Side-chain swaps in a minibinder against ribosomal protein uL18

The target is large ribosomal subunit protein uL18 from Gammaproteobacteria.

Target sequence: MFNNVIKKRQKKIRKKIEKQHENRLTVYKSNKHIYAQLYNFNGTNIITSASTLDKSFKEEIIKQDKQLNKTEKASLVGNILAEKIKAKNIKQVVFDRSGFKFHGRIKAIADSIKKNGIIC

Starting binder sequence: SDEEAERLRQRMEDAIRNGAPSKELIEIAVALMDLPLQINALSPAGRMLHSMILQLMHIIDDVEDREAAEAAHQ

Structure prediction before any mutation:
């Protein structure tokens, strides 16, 4: 019984340490725009990013048959970011929740990343 | 590099002071977002970059609103 408790505690600690070493996703937003950035776990390198300001986003928005609302635009940013993350063979990211609440457009980005097969 | 970040910071300040159009502000914001930084995101330099990008996004909102209002008047 004690050996099982110790093993469960060690597994929780190891998973917490593993999350601390995962690439981190943060989001900056304004009323009209959103920018998502992926950086390494210690913040020393920006790996990739996507935003509503990017040329690639503007190209994708033109392909849409309808006008998108802010939440749908955030979902599109999430899809674009997910493709970039997959292209780098990254399978898991951890949201950095500093300075914002996890709802609305930020949640839309996270949901799009999850739907693309990335553990988030 | 630090030199690229400082050059972009000065370009940002000049553009804001001179009332640059949204297209130019967006180009500066994209350049900041593409900057290959090897700095801690929580370091002073990383926090400055975060602050600059966020500030620009808010300014771009305001300039886009003004440009839309001007176009509607014409």
């Amino acid at each position: 019984m004690f050996n099982n408790v110790i093993k469960k505690r060690q597994k929780k600690i190891r998973k917490k340490i593993e999350k601390q070493h995962e690439n981190r996703l943060t989001v900056y937003k304004s009323n009209k725009h959103i920018y998502a950035q992926l950086y390494n776990f210690n913040g020393t390198n920006i790996i990739t990013s996507a935003s509503t300001l990017d040329k690639s986003f503007k190209e994708e928005i033109i392909k849409q048959d309808k006008q998108l609302n802010k939440t749908e635009k955030a979902s599109l940013v999430g899809n674009i970011l997910a493709e970039k993350i997959k292209a780098k063979n990254i399978k898991q990211v951890v949201f950095d929740r500093s300075g914002f609440k996890f709802h609305g457009r930020i949640k839309a980005i996270a949901d799009s990343i999850k739907k693309n097969g990335i553990i988030c | 590099s630090d030199e690229e970040a400082e050059r972009l910071r000065q370009r940002m300040e000049d553009a804001i002071r001179n009332g640059a159009p949204s297209k130019e502000l967006i180009e500066i914001a994209v350049a900041l977002m593409d900057l290959p930084l090897q700095i801690n995101a929580l370091s002073p330099a990383g926090r400055m970059l975060h602050s600059m990008i966020l500030q620009l996004m808010h300014i771009i909102d305001d300039v886009e609103d003004r440009e839309a209002a001007e176009a509607a008047h014409q």

Every structure and every change in binding described here is a prediction, not a measurement.

The first mutant carries L37F, in the binder's second helix, and is expected to make little difference. Leucine and phenylalanine both rest against target I46, so the ring seems to fit without adding anything. The starting design remains the running best.

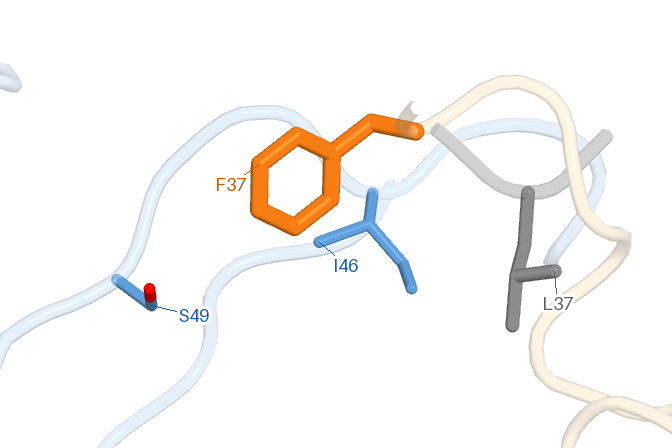
L37F beside target I46 and S49, with the old side chain gray, the new one orange and target residues blue. Only one of the repeated predictions is pictured each time, with dashes for its possible hydrogen bonds; the discussion ignores those that don't recur across predictions.

L35N, in the same helix, is expected to hurt badly. Binder L35 has no lasting contact with the target, yet the mutant cannot be placed on it reliably. The leucine may support the binder's own fold, a job that suits polar, helix-weakening asparagine poorly.

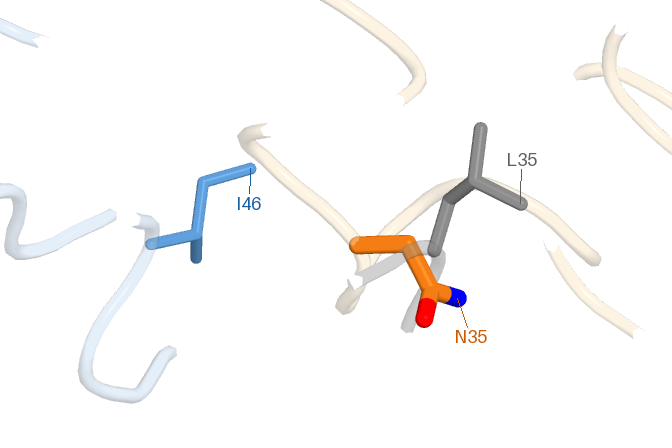
L35N near target I46, with the mutant laid onto the earlier design's pose.

The loop swap N40L is expected to hurt. The asparagine grazes target N42, G43 and T44, whereas leucine finds no regular partner. Binder I39 and L54 gain contacts with target T44 and Y28, respectively, but binder A41 loses its backbone hydrogen bond to target G43, suggesting a less favorable loop shape.

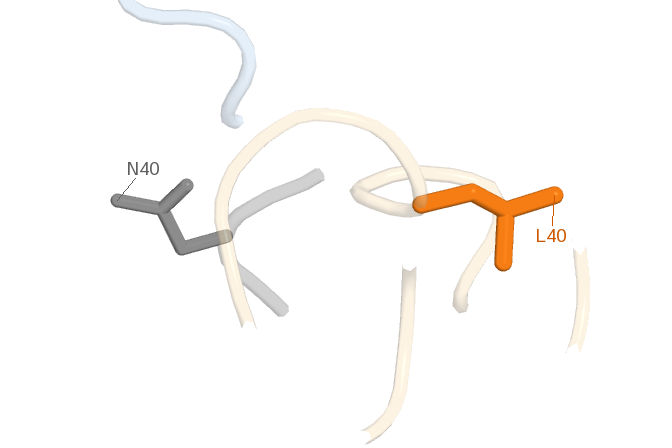
N40L, with the old binder laid onto the new pose and no target residue close enough to draw.

With K23E, in the second helix, predicted binding stays about level. Neither side chain holds a contact with the target, which may be why reversing the charge matters so little.

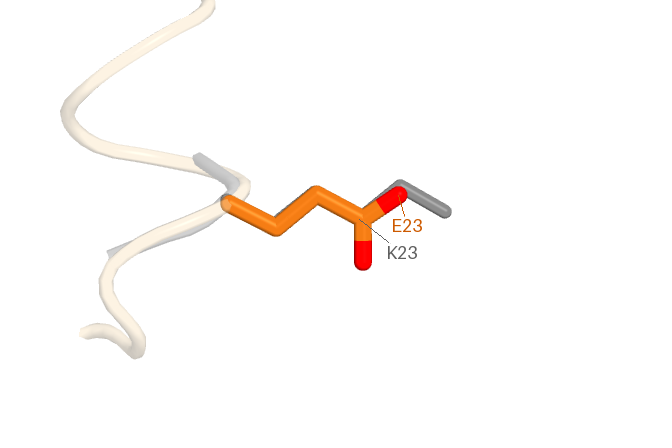
K23E, with no target residue close enough to draw.

Pairing L37F with the third-helix swap I53E is expected to hurt severely. The mutant has no dependable bound arrangement. Since L37F alone is neutral, suspicion falls on I53E: the isoleucine lies against target Y35, and burying a charged glutamate against that ring would probably be costly. The starting design is still the running best.

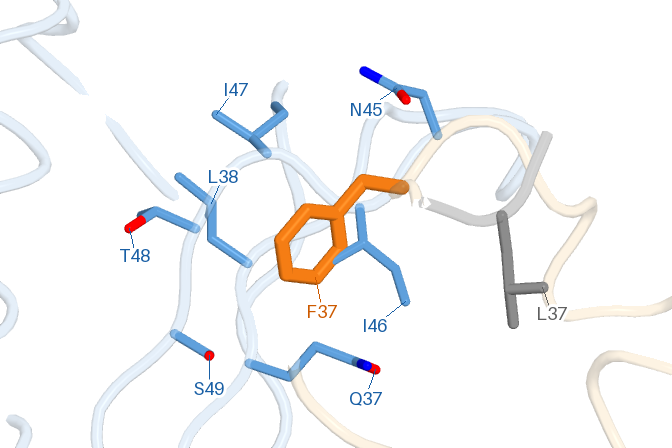
L37F in the double mutant, laid onto the earlier design's pose, with target Q37, L38 and N45 through S49.

H50Q, in the third helix, is expected to help. Histidine simply leans on target Y28, while glutamine keeps that contact and hydrogen bonds to target Y28 and Q37. Its flexible amide can both donate and accept hydrogen bonds, which plausibly suits these polar groups. This mutant becomes the running best.

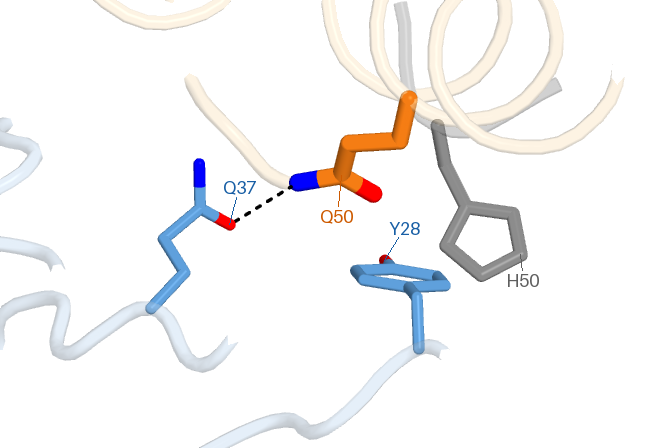
H50Q with target Y28 and Q37.

Together, V30Q in the second helix and L42R in the loop are expected to help. Binder V30 touches target L53, whereas Q30 hydrogen bonds to that residue's backbone and lies against target K55. Binder L42 meets target Y39 and G43, whereas R42 meets target G43 and T44 and hydrogen bonds to the backbone of target N42.

Nearby, binder L37 gains target T48, and binder A41 gains target I46 plus a backbone hydrogen bond to target T44. Long polar side chains may suit the exposed backbone at these sites, but neither swap can be credited alone. Both join H50Q in the running best.

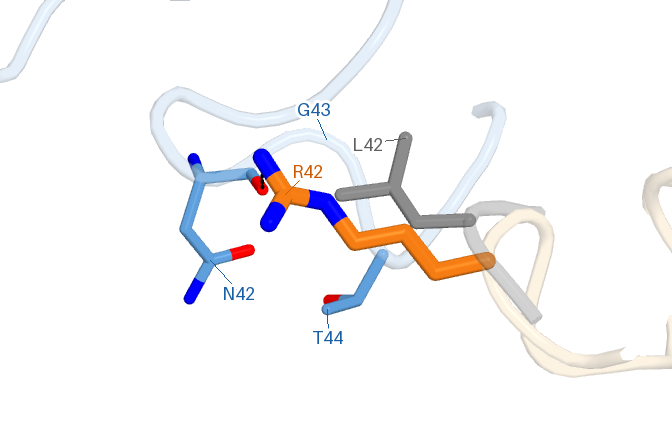
L42R with target N42, G43 and T44, the old binder laid onto the new pose.

L37V is expected to hurt a great deal. Leucine reaches target I46 and T48, while the shorter valine keeps hold of neither. The loop's contacts shift too: binder A41 loses target I46 and moves its backbone hydrogen bond from target T44 to G43, and binder R42 trades target T44 for N42. Given that phenylalanine was tolerated earlier, position 37 appears to need hydrophobic reach.

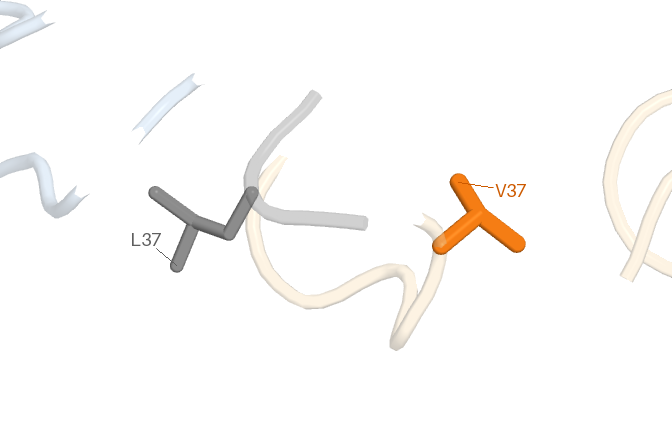
L37V, with the old binder laid onto the new pose and no target residue near enough to show.

A mutant combining I39A in the loop with L54K in the third helix is expected to hurt. Binder position 39 only brushes target T44 either way, but lysine gives up the contact that L54 makes with target Y28. Binder L37 also loses target T48, and binder A41 loses target I46. Removing leucine from the tyrosine is a plausible cause, though the swaps are not tested separately.

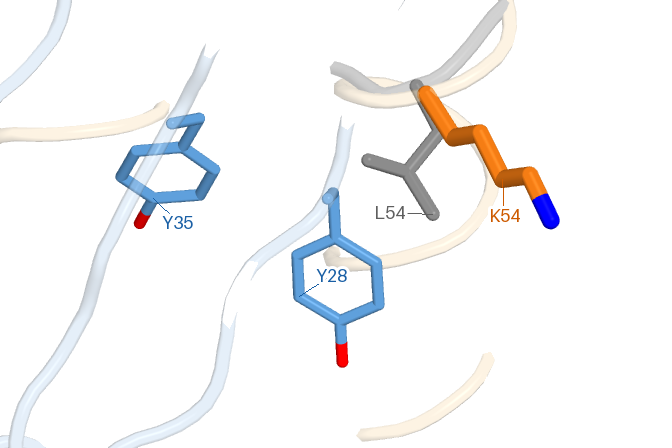
L54K with target Y28 and Y35.

L35F is expected to hurt as well. Neither residue settles against the target, but binder L37 loses its contact with target T48. With both asparagine and phenylalanine faring worse, leucine's particular shape may help to position this helix, although direct contacts cannot establish that.

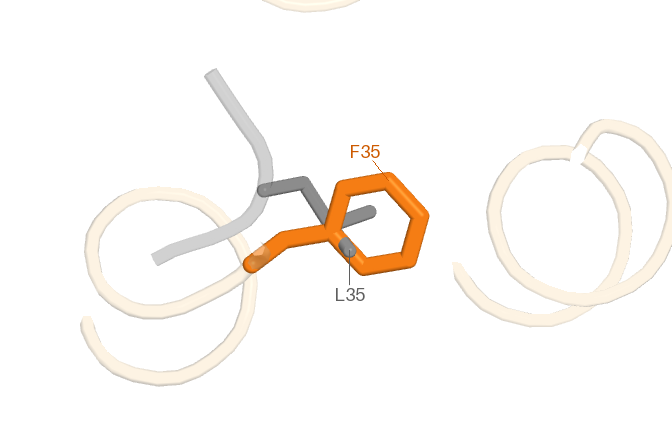
L35F, with no target residue near enough to show.

P36Q, in the second helix, is expected to help. Proline only skims target I46, while glutamine sits against it and hydrogen bonds to target Y35 and Q37. The gain probably comes from reaching polar partners that proline cannot use, and glutamine is also generally more at home in a helix. The swap is carried into the running best.

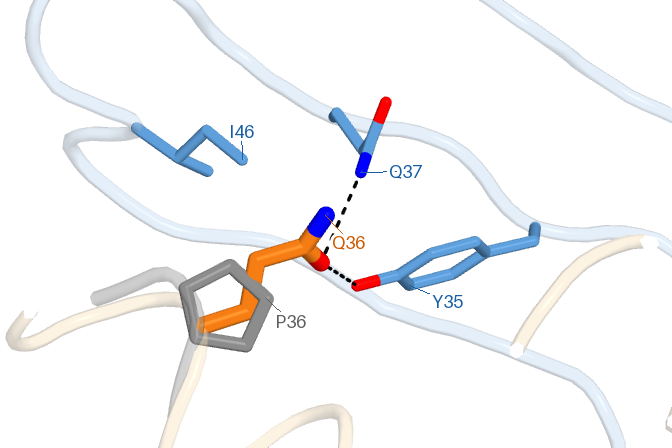
P36Q with target Y35, Q37 and I46.

Q30E with the third-helix swap H58P is expected to leave binding much as it is. Binder E30 contacts target D54 and K55, bonding to the backbone of K55 in place of L53. Proline makes only faint contact with target S30, on which the histidine rests, and binder D61 stops packing against target N31. Proline usually strains a helix, but the pair shows no net penalty. Neither swap is kept.

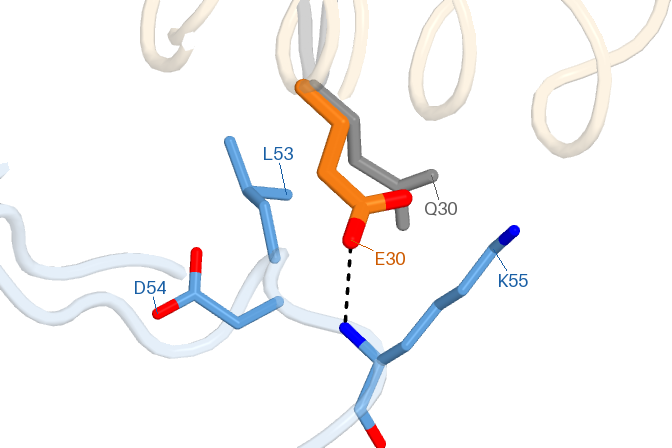
Q30E with target L53, D54 and K55.

Little change is expected from M33F, in the second helix. Phenylalanine retains methionine's contacts with target Y35 and S51 and adds target L53. Either hydrophobic side chain seems to cover this patch adequately, so an extra contact need not mean a better design. Binder M33 stays.

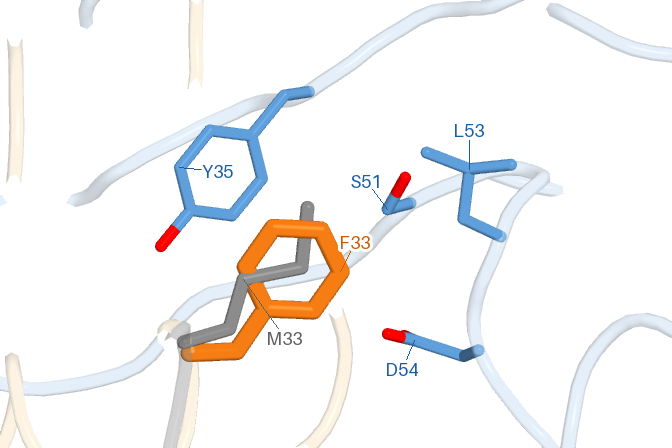
M33F with target Y35, S51, L53 and D54.

H58S is expected to be neutral. The small serine loses histidine's contact with target S30, which suggests that this contact contributes little. The running best is unchanged.

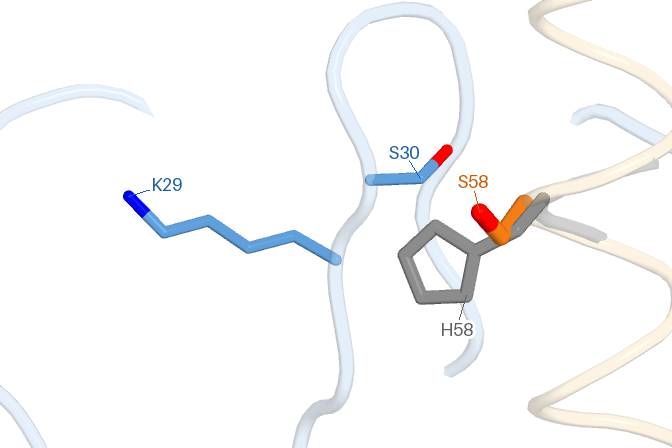
H58S with target K29 and S30.

I39V and H58N together are expected neither to help nor to hurt. Valine, like isoleucine, only grazes target T44, and asparagine has a lighter touch on target S30 than histidine does. Both binder positions look peripheral, and neither swap is adopted.

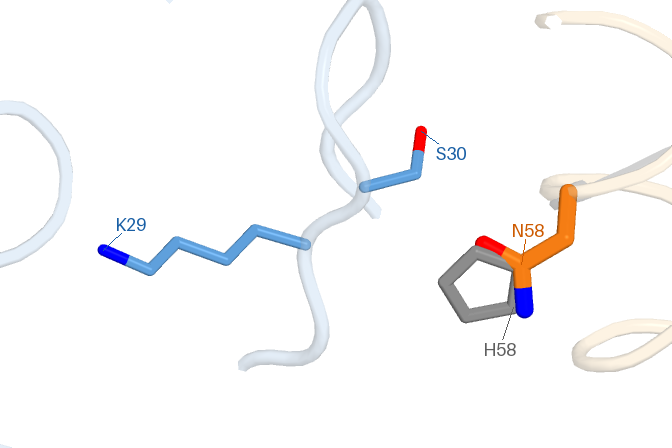
H58N with target K29 and S30.

Combining I26A, in the second helix, with R42K leaves predicted binding about the same. Isoleucine rests on target L53, while alanine just brushes target L53 and K58. Lysine preserves arginine's contacts with target G43 and T44 and bonds to the backbone of target N42, so it seems a reasonable stand-in. Binder Q30 moves its hydrogen bond from the backbone of target L53 to that of K55, against which it no longer packs. The running best stands.

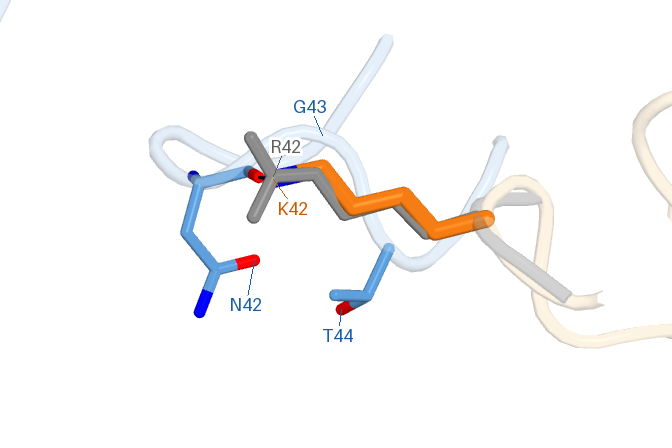
R42K with target N42, G43 and T44.

M57F, in the third helix, is expected to have little effect. Both side chains contact target H33, I34 and Y35, but phenylalanine exchanges target K29 and S30 for Y28 and L53, and binder H58 loses target S30. This looks like an even trade on a broad surface, and the methionine is retained.

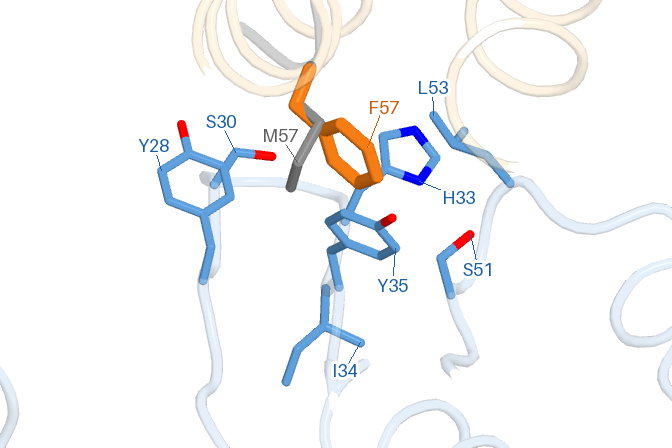
M57F with target Y28, S30, H33, I34, Y35, S51 and L53.

The best design overall carries V30Q, P36Q, L42R and H50Q. Together these swaps are expected to help greatly relative to the start, and the interface is predicted with confidence.

Final binder sequence: SDEEAERLRQRMEDAIRNGAPSKELIEIAQALMDLQLQINARSPAGRMLQSMILQLMHIIDDVEDREAAEAAHQ

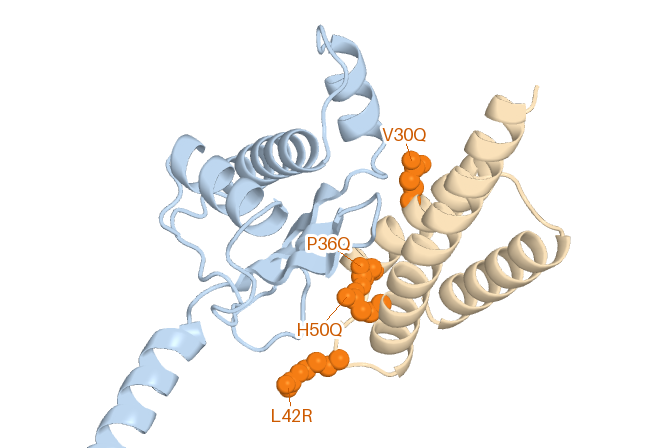
The whole final complex, with the target pale blue, the binder pale orange and the side chains that differ from the start as orange spheres.

For this target, the predictions favor substantial hydrophobic side chains across the binder's second and third helices. Binder M33, I53 and M57 gather around target Y35, binder L54 covers target Y28, and binder L37 reaches target I46 and T48. Phenylalanine is tolerated at binder positions 33, 37 and 57 but brings no clear gain.

Around these, the predictions favor long polar side chains that can hydrogen bond. Binder Q36 bonds to target Y35 and Q37, and binder Q50 keeps its bond to target Q37 in the final model. Binder Q30, at the backbone of target L53, and binder R42, against target G43 and T44, are favored as a pair. Binder A41 bonds to the backbone of target T44, while binder D61, E64 and D65 engage target S30 through H33, including a salt bridge from D65 to target K32. Those binder residues are never swapped, so their value is inferred from structure alone.

The predictions disfavor shortening binder L37 to valine, replacing L35 with asparagine or phenylalanine, and putting leucine in place of N40. Charges at binder positions 53 and 54, facing the target's tyrosines, also look best avoided, though that evidence comes from double mutants. Binder positions 23 and 58 appear indifferent to the swaps tried.